# Side-chain edits in a nanobody against a Nitrospirota nucleotidyl transferase domain protein

A surface that mixes acidic and basic side chains with hydrophobic patches and exposed backbone asks a binder to bury nonpolar groups without stranding polar ones. Such a site, spread over helices, strands and loops, was addressed here with a nanobody (VHH). The target was a polymerase nucleotidyl transferase domain-containing protein from Nitrospirota, possibly a single domain of it. All structures and binding changes described are computational predictions, not observations.

Target sequence: MEVKKTIDIQKLIKICRRHKINFLAIFGSYARGDYSEKSDLDLLIRFSEEVDDEITLLDFVGIEQELSEELQVKVDLLTEDSISPYIKKYIMDDLKVIYNEG

Starting nanobody: QVQLVESGGGLVQPGGSLRLSCAASGINARILTMGWYRQAPGKQRELVARSMDSGSTNYADSVKGRFTISRDNDKSTVYLQMNSLKPEDTAVYYCNILYIDRRTGLLELSWGQGTQVTVSS

Numbering is sequential along each chain, with no antibody scheme. Every edit was made in the nanobody, and each design was compared with the incumbent, the best design up to that point.

## 1. T33V

The CDR1 edit T33V was expected to enhance affinity. Threonine had hydrogen-bonded to the backbone of target A31 and rested against target R32. Valine, similar in shape but nonpolar, kept only the R32 contact, while binder L109 and W111 gained contacts with target K4 and M1, respectively. Nonpolar contact with the arginine may have mattered more than the hydrogen bond. This design became the incumbent.

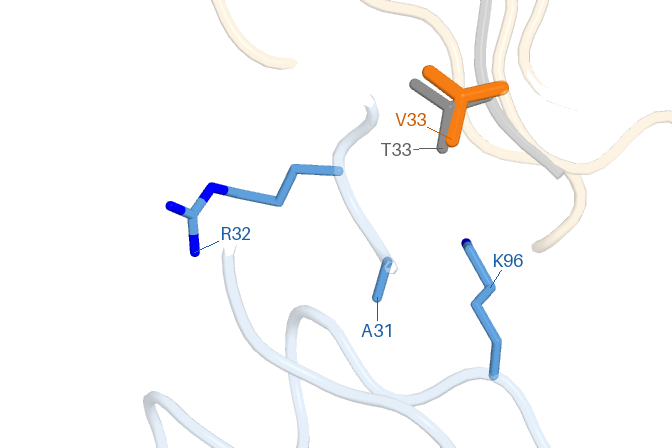
T33V near target A31, R32 and K96, with the old side chain gray, the new one orange and target residues blue. Here and below, any dashes link polar atoms that lie close in one sampled model; only those that persist from model to model count as bonds in the text.

## 2. R50F

Predicted binding was far weaker with R50F in CDR2, and the edit was dropped. The arginine had formed a salt bridge with target D34 and a hydrogen bond to the backbone of target R32, despite lying against that residue's like charge. Phenylalanine can make neither bond, which probably explains why the variant could not be placed reliably on the target.

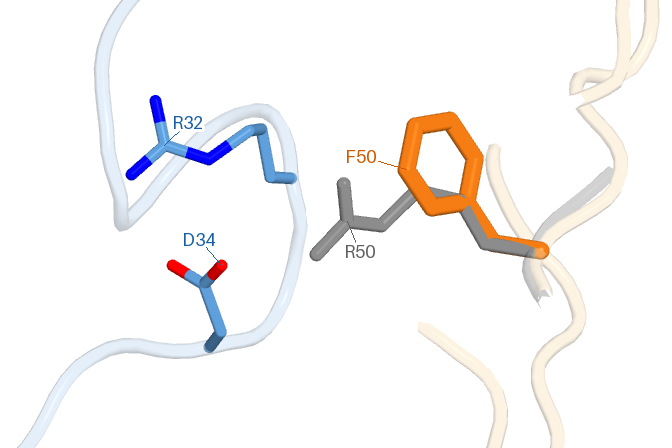
R50F overlaid on the incumbent's pose, with target R32 and D34.

## 3. L106Y

L106Y in CDR3 left predicted affinity essentially unchanged. Leucine had touched target D8, and tyrosine reached T6 as well, but the binder's contacts with target K4 and M1 disappeared. The larger ring seemed to be tolerated without net benefit, so leucine stayed.

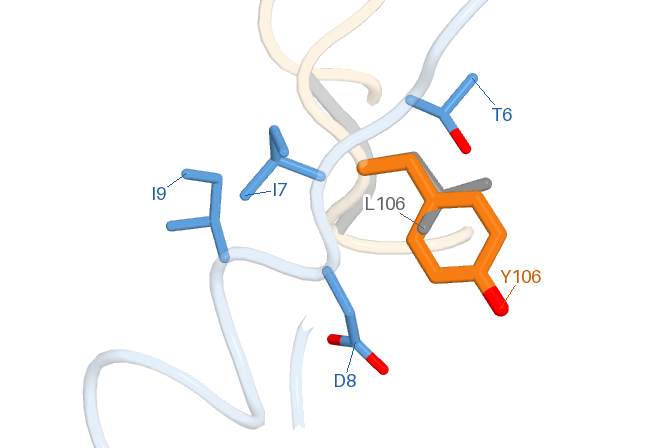
L106Y beside target T6, I7, D8 and I9.

## 4. L107V and L109A

Together, the CDR3 edits L107V and L109A came out far behind in the prediction. L107 had lain against target I7 and I9, with a backbone hydrogen bond to I7, while L109 had covered target K4, G33 and Y35. No dependable binding mode emerged. Shortening both leucines plausibly removed too much nonpolar contact, though their shares could not be separated. Neither edit was kept.

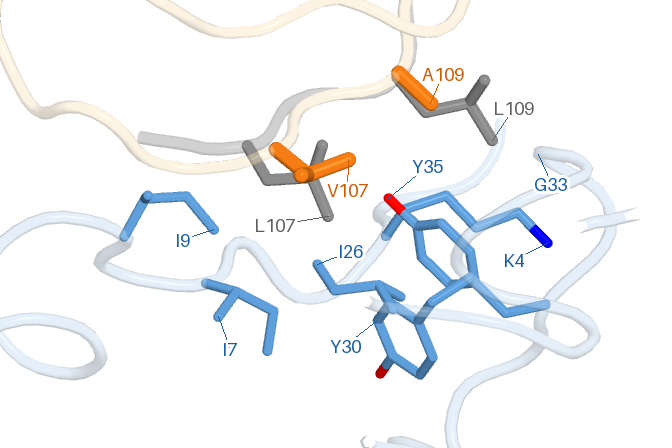
L107V and L109A overlaid on the incumbent's pose, near target I7, I9, G33 and Y35.

## 5. L98P

With L98P in CDR3, predicted affinity decreased sharply. Leucine had nestled against target A31 and G33, whereas the proline variant had no well-defined placement. Proline is shorter, lacks an amide hydrogen and restricts the backbone, so it may have disturbed both this fit and the base of the loop. Leucine was retained.

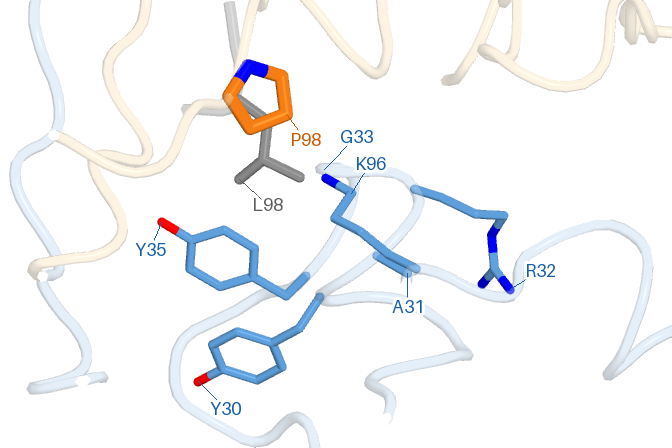
L98P among target Y30, A31, R32 and G33.

## 6. L32F and I100V

Combining L32F in CDR1 with I100V in CDR3 was expected to reduce affinity greatly. Phenylalanine kept leucine's contact with target K96 and added target I98, and valine still met target I9 as isoleucine had. Binder E108 gained a salt bridge with target K4, while L109 lost touch with K4 and W111 with target M1. These changes did not account for so large a decline or single out either edit. Both were discarded.

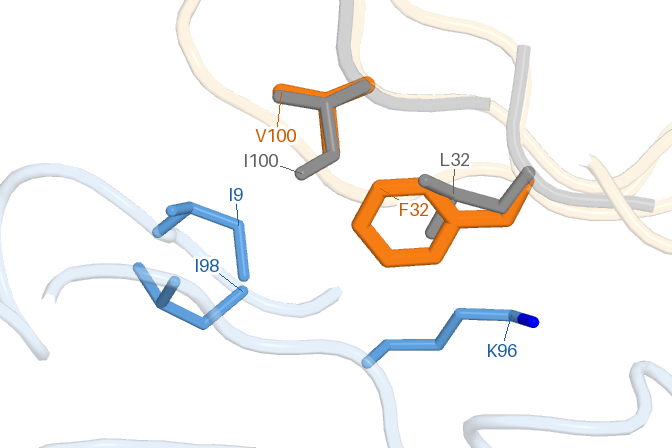
L32F and I100V with target I9, K96 and I98.

## 7. L98Y

L98Y gave much weaker predicted binding and was set aside. Whereas leucine had touched target A31 and G33, tyrosine spread across Y30, R32, G33 and Y35 and hydrogen-bonded to the Y30 backbone. Binder L107 gained a backbone hydrogen bond to target T6, but E108 lost its T6 contact and L109 left target G33 and Y35. The ring appeared to win its contacts by displacing its neighbors. Together with proline, it suggested a close requirement for shape at position 98.

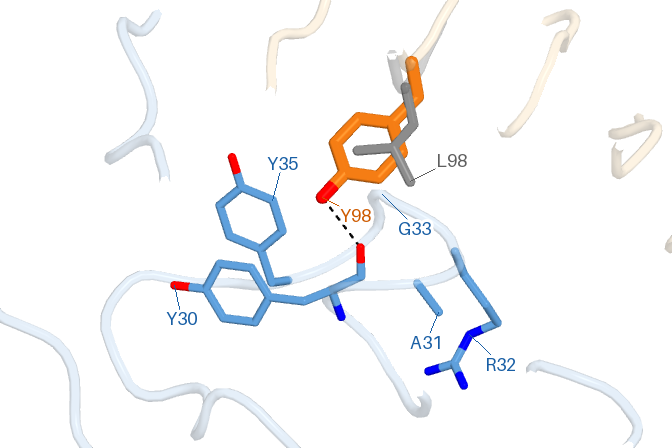
L98Y among target Y30, R32, G33 and Y35.

## 8. S56R and G105Q

Predicted affinity increased with S56R in CDR2 and G105Q in CDR3. Serine had made no lasting target contact, whereas arginine reached target D93 and formed a salt bridge, although it also approached the like charge of target K89. Glutamine preserved glycine's backbone hydrogen bond with target I9 and added contact with Q10. The binder's contacts with target K4 and M1 were lost. Either edit could have supplied the gain, and both passed into the new incumbent.

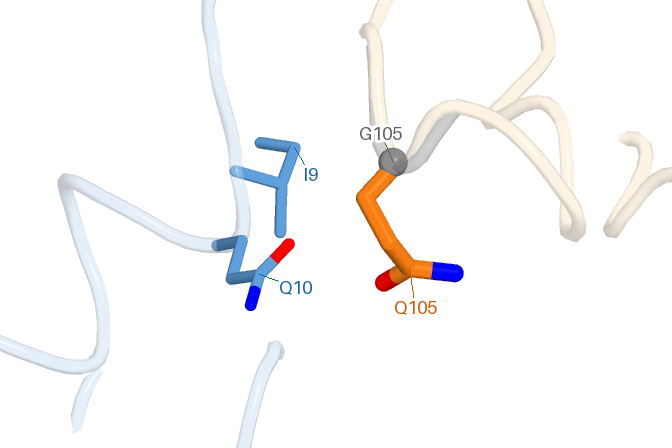
G105Q beside target I9 and Q10.

## 9. M52G and L98I

The pair M52G in CDR2 and L98I in CDR3 fell far behind in the prediction. Methionine had only grazed target R32, D94 and K96, while leucine had fitted against target A31 and G33. The variant adopted no convincing bound arrangement. Glycine may have loosened CDR2, or isoleucine's branch near the backbone may have spoiled the fit, but neither was tested alone. The incumbent stood.

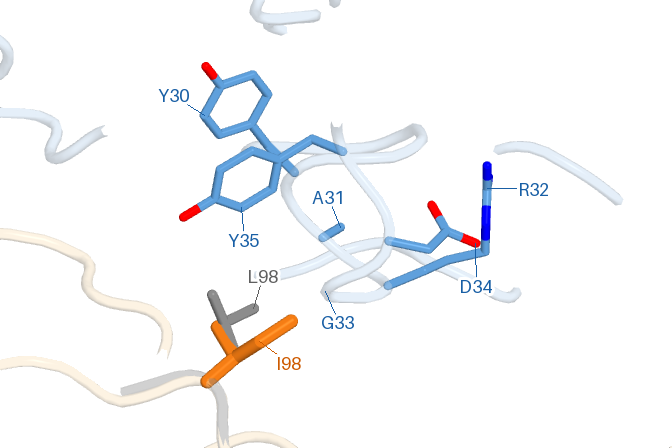
L98I overlaid on the incumbent's pose, near target A31, R32 and G33.

## 10. N96G and L107I

N96G and L107I, both in CDR3, lowered predicted affinity steeply and were not adopted. Asparagine had lightly brushed target G33, and leucine had contacted target I7 and I9 beside its backbone bond to I7. The variant's placement was uncertain. As in design 4, a β-branched residue at 107 accompanied a large decline, but a second edit again obscured the cause.

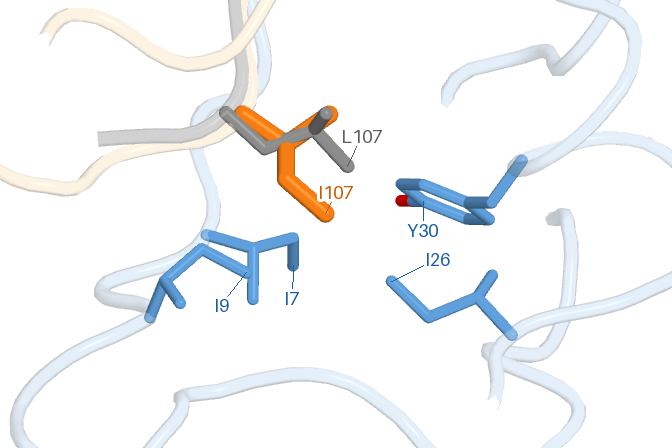
L107I overlaid on the incumbent's pose, near target I7, I9, I26 and Y30.

## 11. V33Y

V33Y was expected to reduce affinity substantially. Valine had sat against target R32, and no credible complex was obtained with tyrosine. A space that accepted threonine and valine was probably too tight for an aromatic ring. Valine remained.

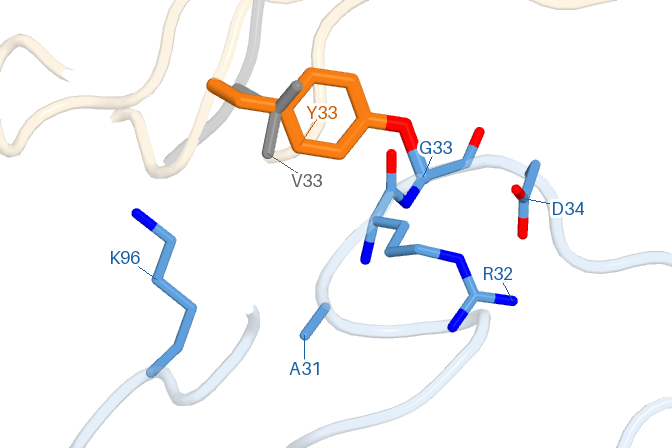
V33Y near target A31, R32, G33 and K96.

## 12. M52H

Predicted binding was much stronger with M52H. In place of methionine's glancing contacts with target R32, D94 and K96, histidine formed a hydrogen bond to K96. That lysine also lost a hydrogen bond from the backbone of binder L32 and its salt bridge with binder D53. A compact polar ring apparently suited this charged patch better than a flexible nonpolar chain, although the exchange of bonds did not explain the size of the gain. This design became the incumbent.

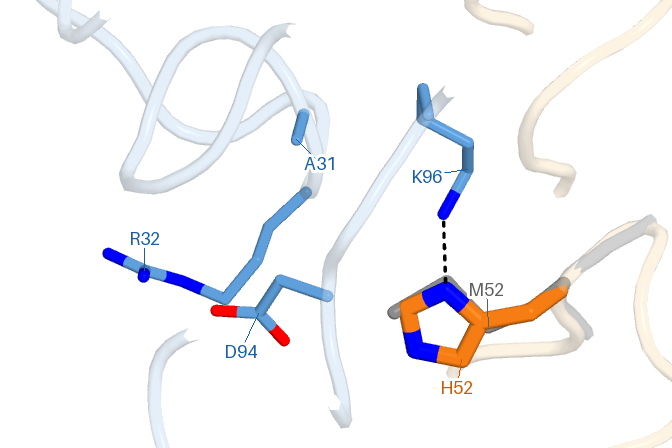
M52H among target A31, R32, D94 and K96.

## 13. V33F and R56L

For V33F with R56L, predicted affinity decreased heavily. Valine had contacted target R32, and arginine had paired with target D93. The variant could not be positioned with confidence. Crowding at 33 would agree with the tyrosine result, but leucine also ruled out the salt bridge, so either edit could have been responsible. Neither was carried forward.

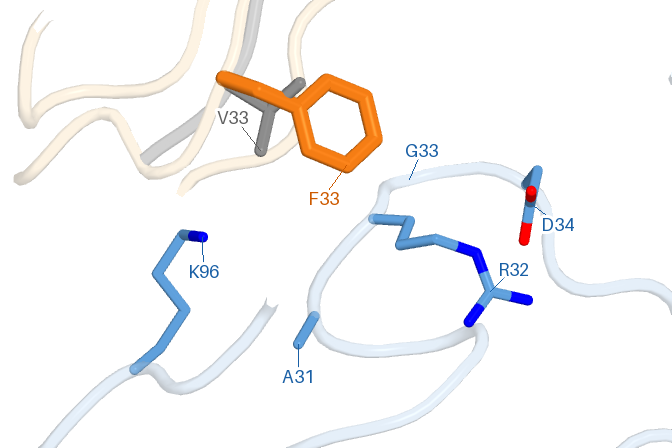
V33F overlaid on the incumbent's pose, near target A31, R32 and G33.

## 14. R30W

R30W in CDR1 came out behind in the prediction. Arginine had donated a hydrogen bond to the backbone of target V97, which tryptophan merely skimmed, and binder D53 lost contact with target K96. This stretch of strand seemed better served by a long, flexible donor, and arginine was kept.

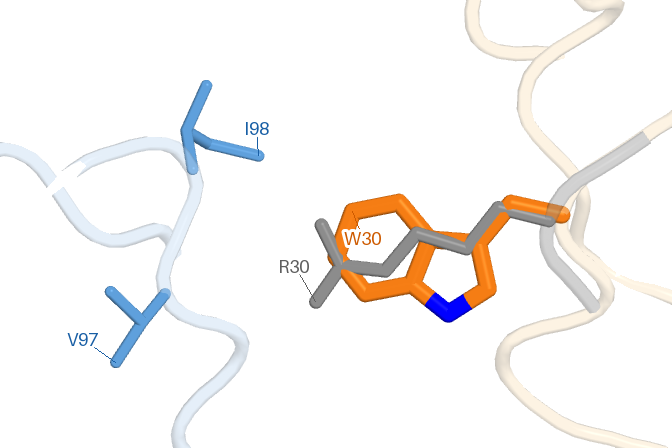
R30W beside target V97 and I98.

## 15. V33Y

Made this time in the incumbent carrying H52, V33Y again yielded far weaker predicted binding. Valine's contact with target R32 gave way to an unresolved binding mode. The histidine evidently did not relieve the presumed crowding, and the edit was dropped.

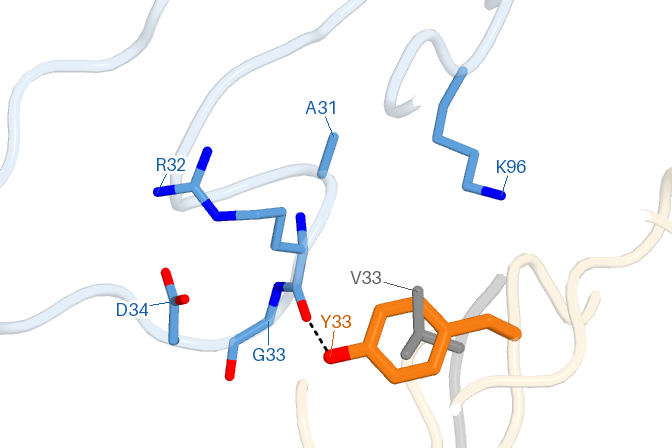
V33Y with target A31, R32, D34 and K96.

## 16. L32T

With L32T in CDR1, predicted affinity decreased markedly. Leucine had lain against target K96, which the shorter, polar threonine scarcely reached. Binder D53 traded close contact with K96 for a salt bridge, and L109 gained a backbone hydrogen bond to target Y35. These additions apparently could not replace nonpolar cover along the lysine, although design 6 gave no sign that a larger residue would help. Leucine stayed.

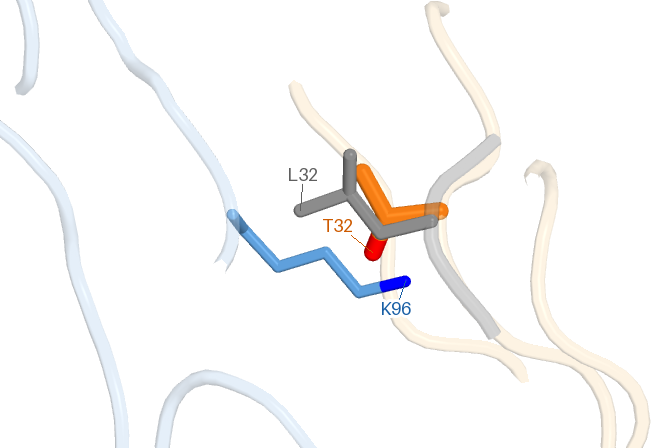
L32T beside target K96.

## What the target wants from a binder

The best design overall was design 12, carrying T33V, M52H, S56R and G105Q. Its interface was modelled with confidence, and its predicted binding was far stronger than that of the starting nanobody.

Final nanobody: QVQLVESGGGLVQPGGSLRLSCAASGINARILVMGWYRQAPGKQRELVARSHDSGRTNYADSVKGRFTISRDNDKSTVYLQMNSLKPEDTAVYYCNILYIDRRTQLLELSWGQGTQVTVSS

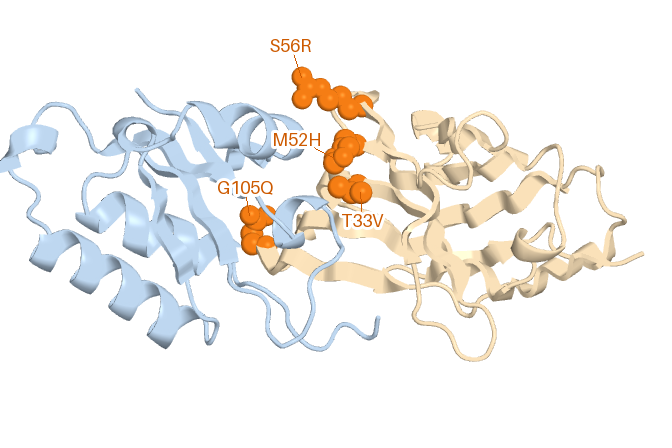
The final complex, with the target pale blue, the binder pale orange and side chains that differ from the start as orange spheres.

The predictions favored closely sized aliphatic residues on the binder: valine at 33 against target R32, leucine at 32 along target K96, and leucine at 98 against target A31 and G33. Binder L107 and I100 covered the target's I7/I9 patch, and L109 covered target G33 and Y35, although these three were edited only in paired changes.

Among polar binder residues, the predictions favored R50 for target D34 and the R32 backbone, H52 for target K96, and R30 for the target V97 backbone. R56, facing target D93, and Q105, beside target Q10, were favored as a pair.

The changes to avoid, on these predictions, were aromatic rings at binder positions 30, 33, 50 and 98, proline at 98 and threonine at 32. Additional contacts alone were a poor guide, since several designs gained them and still lost predicted affinity.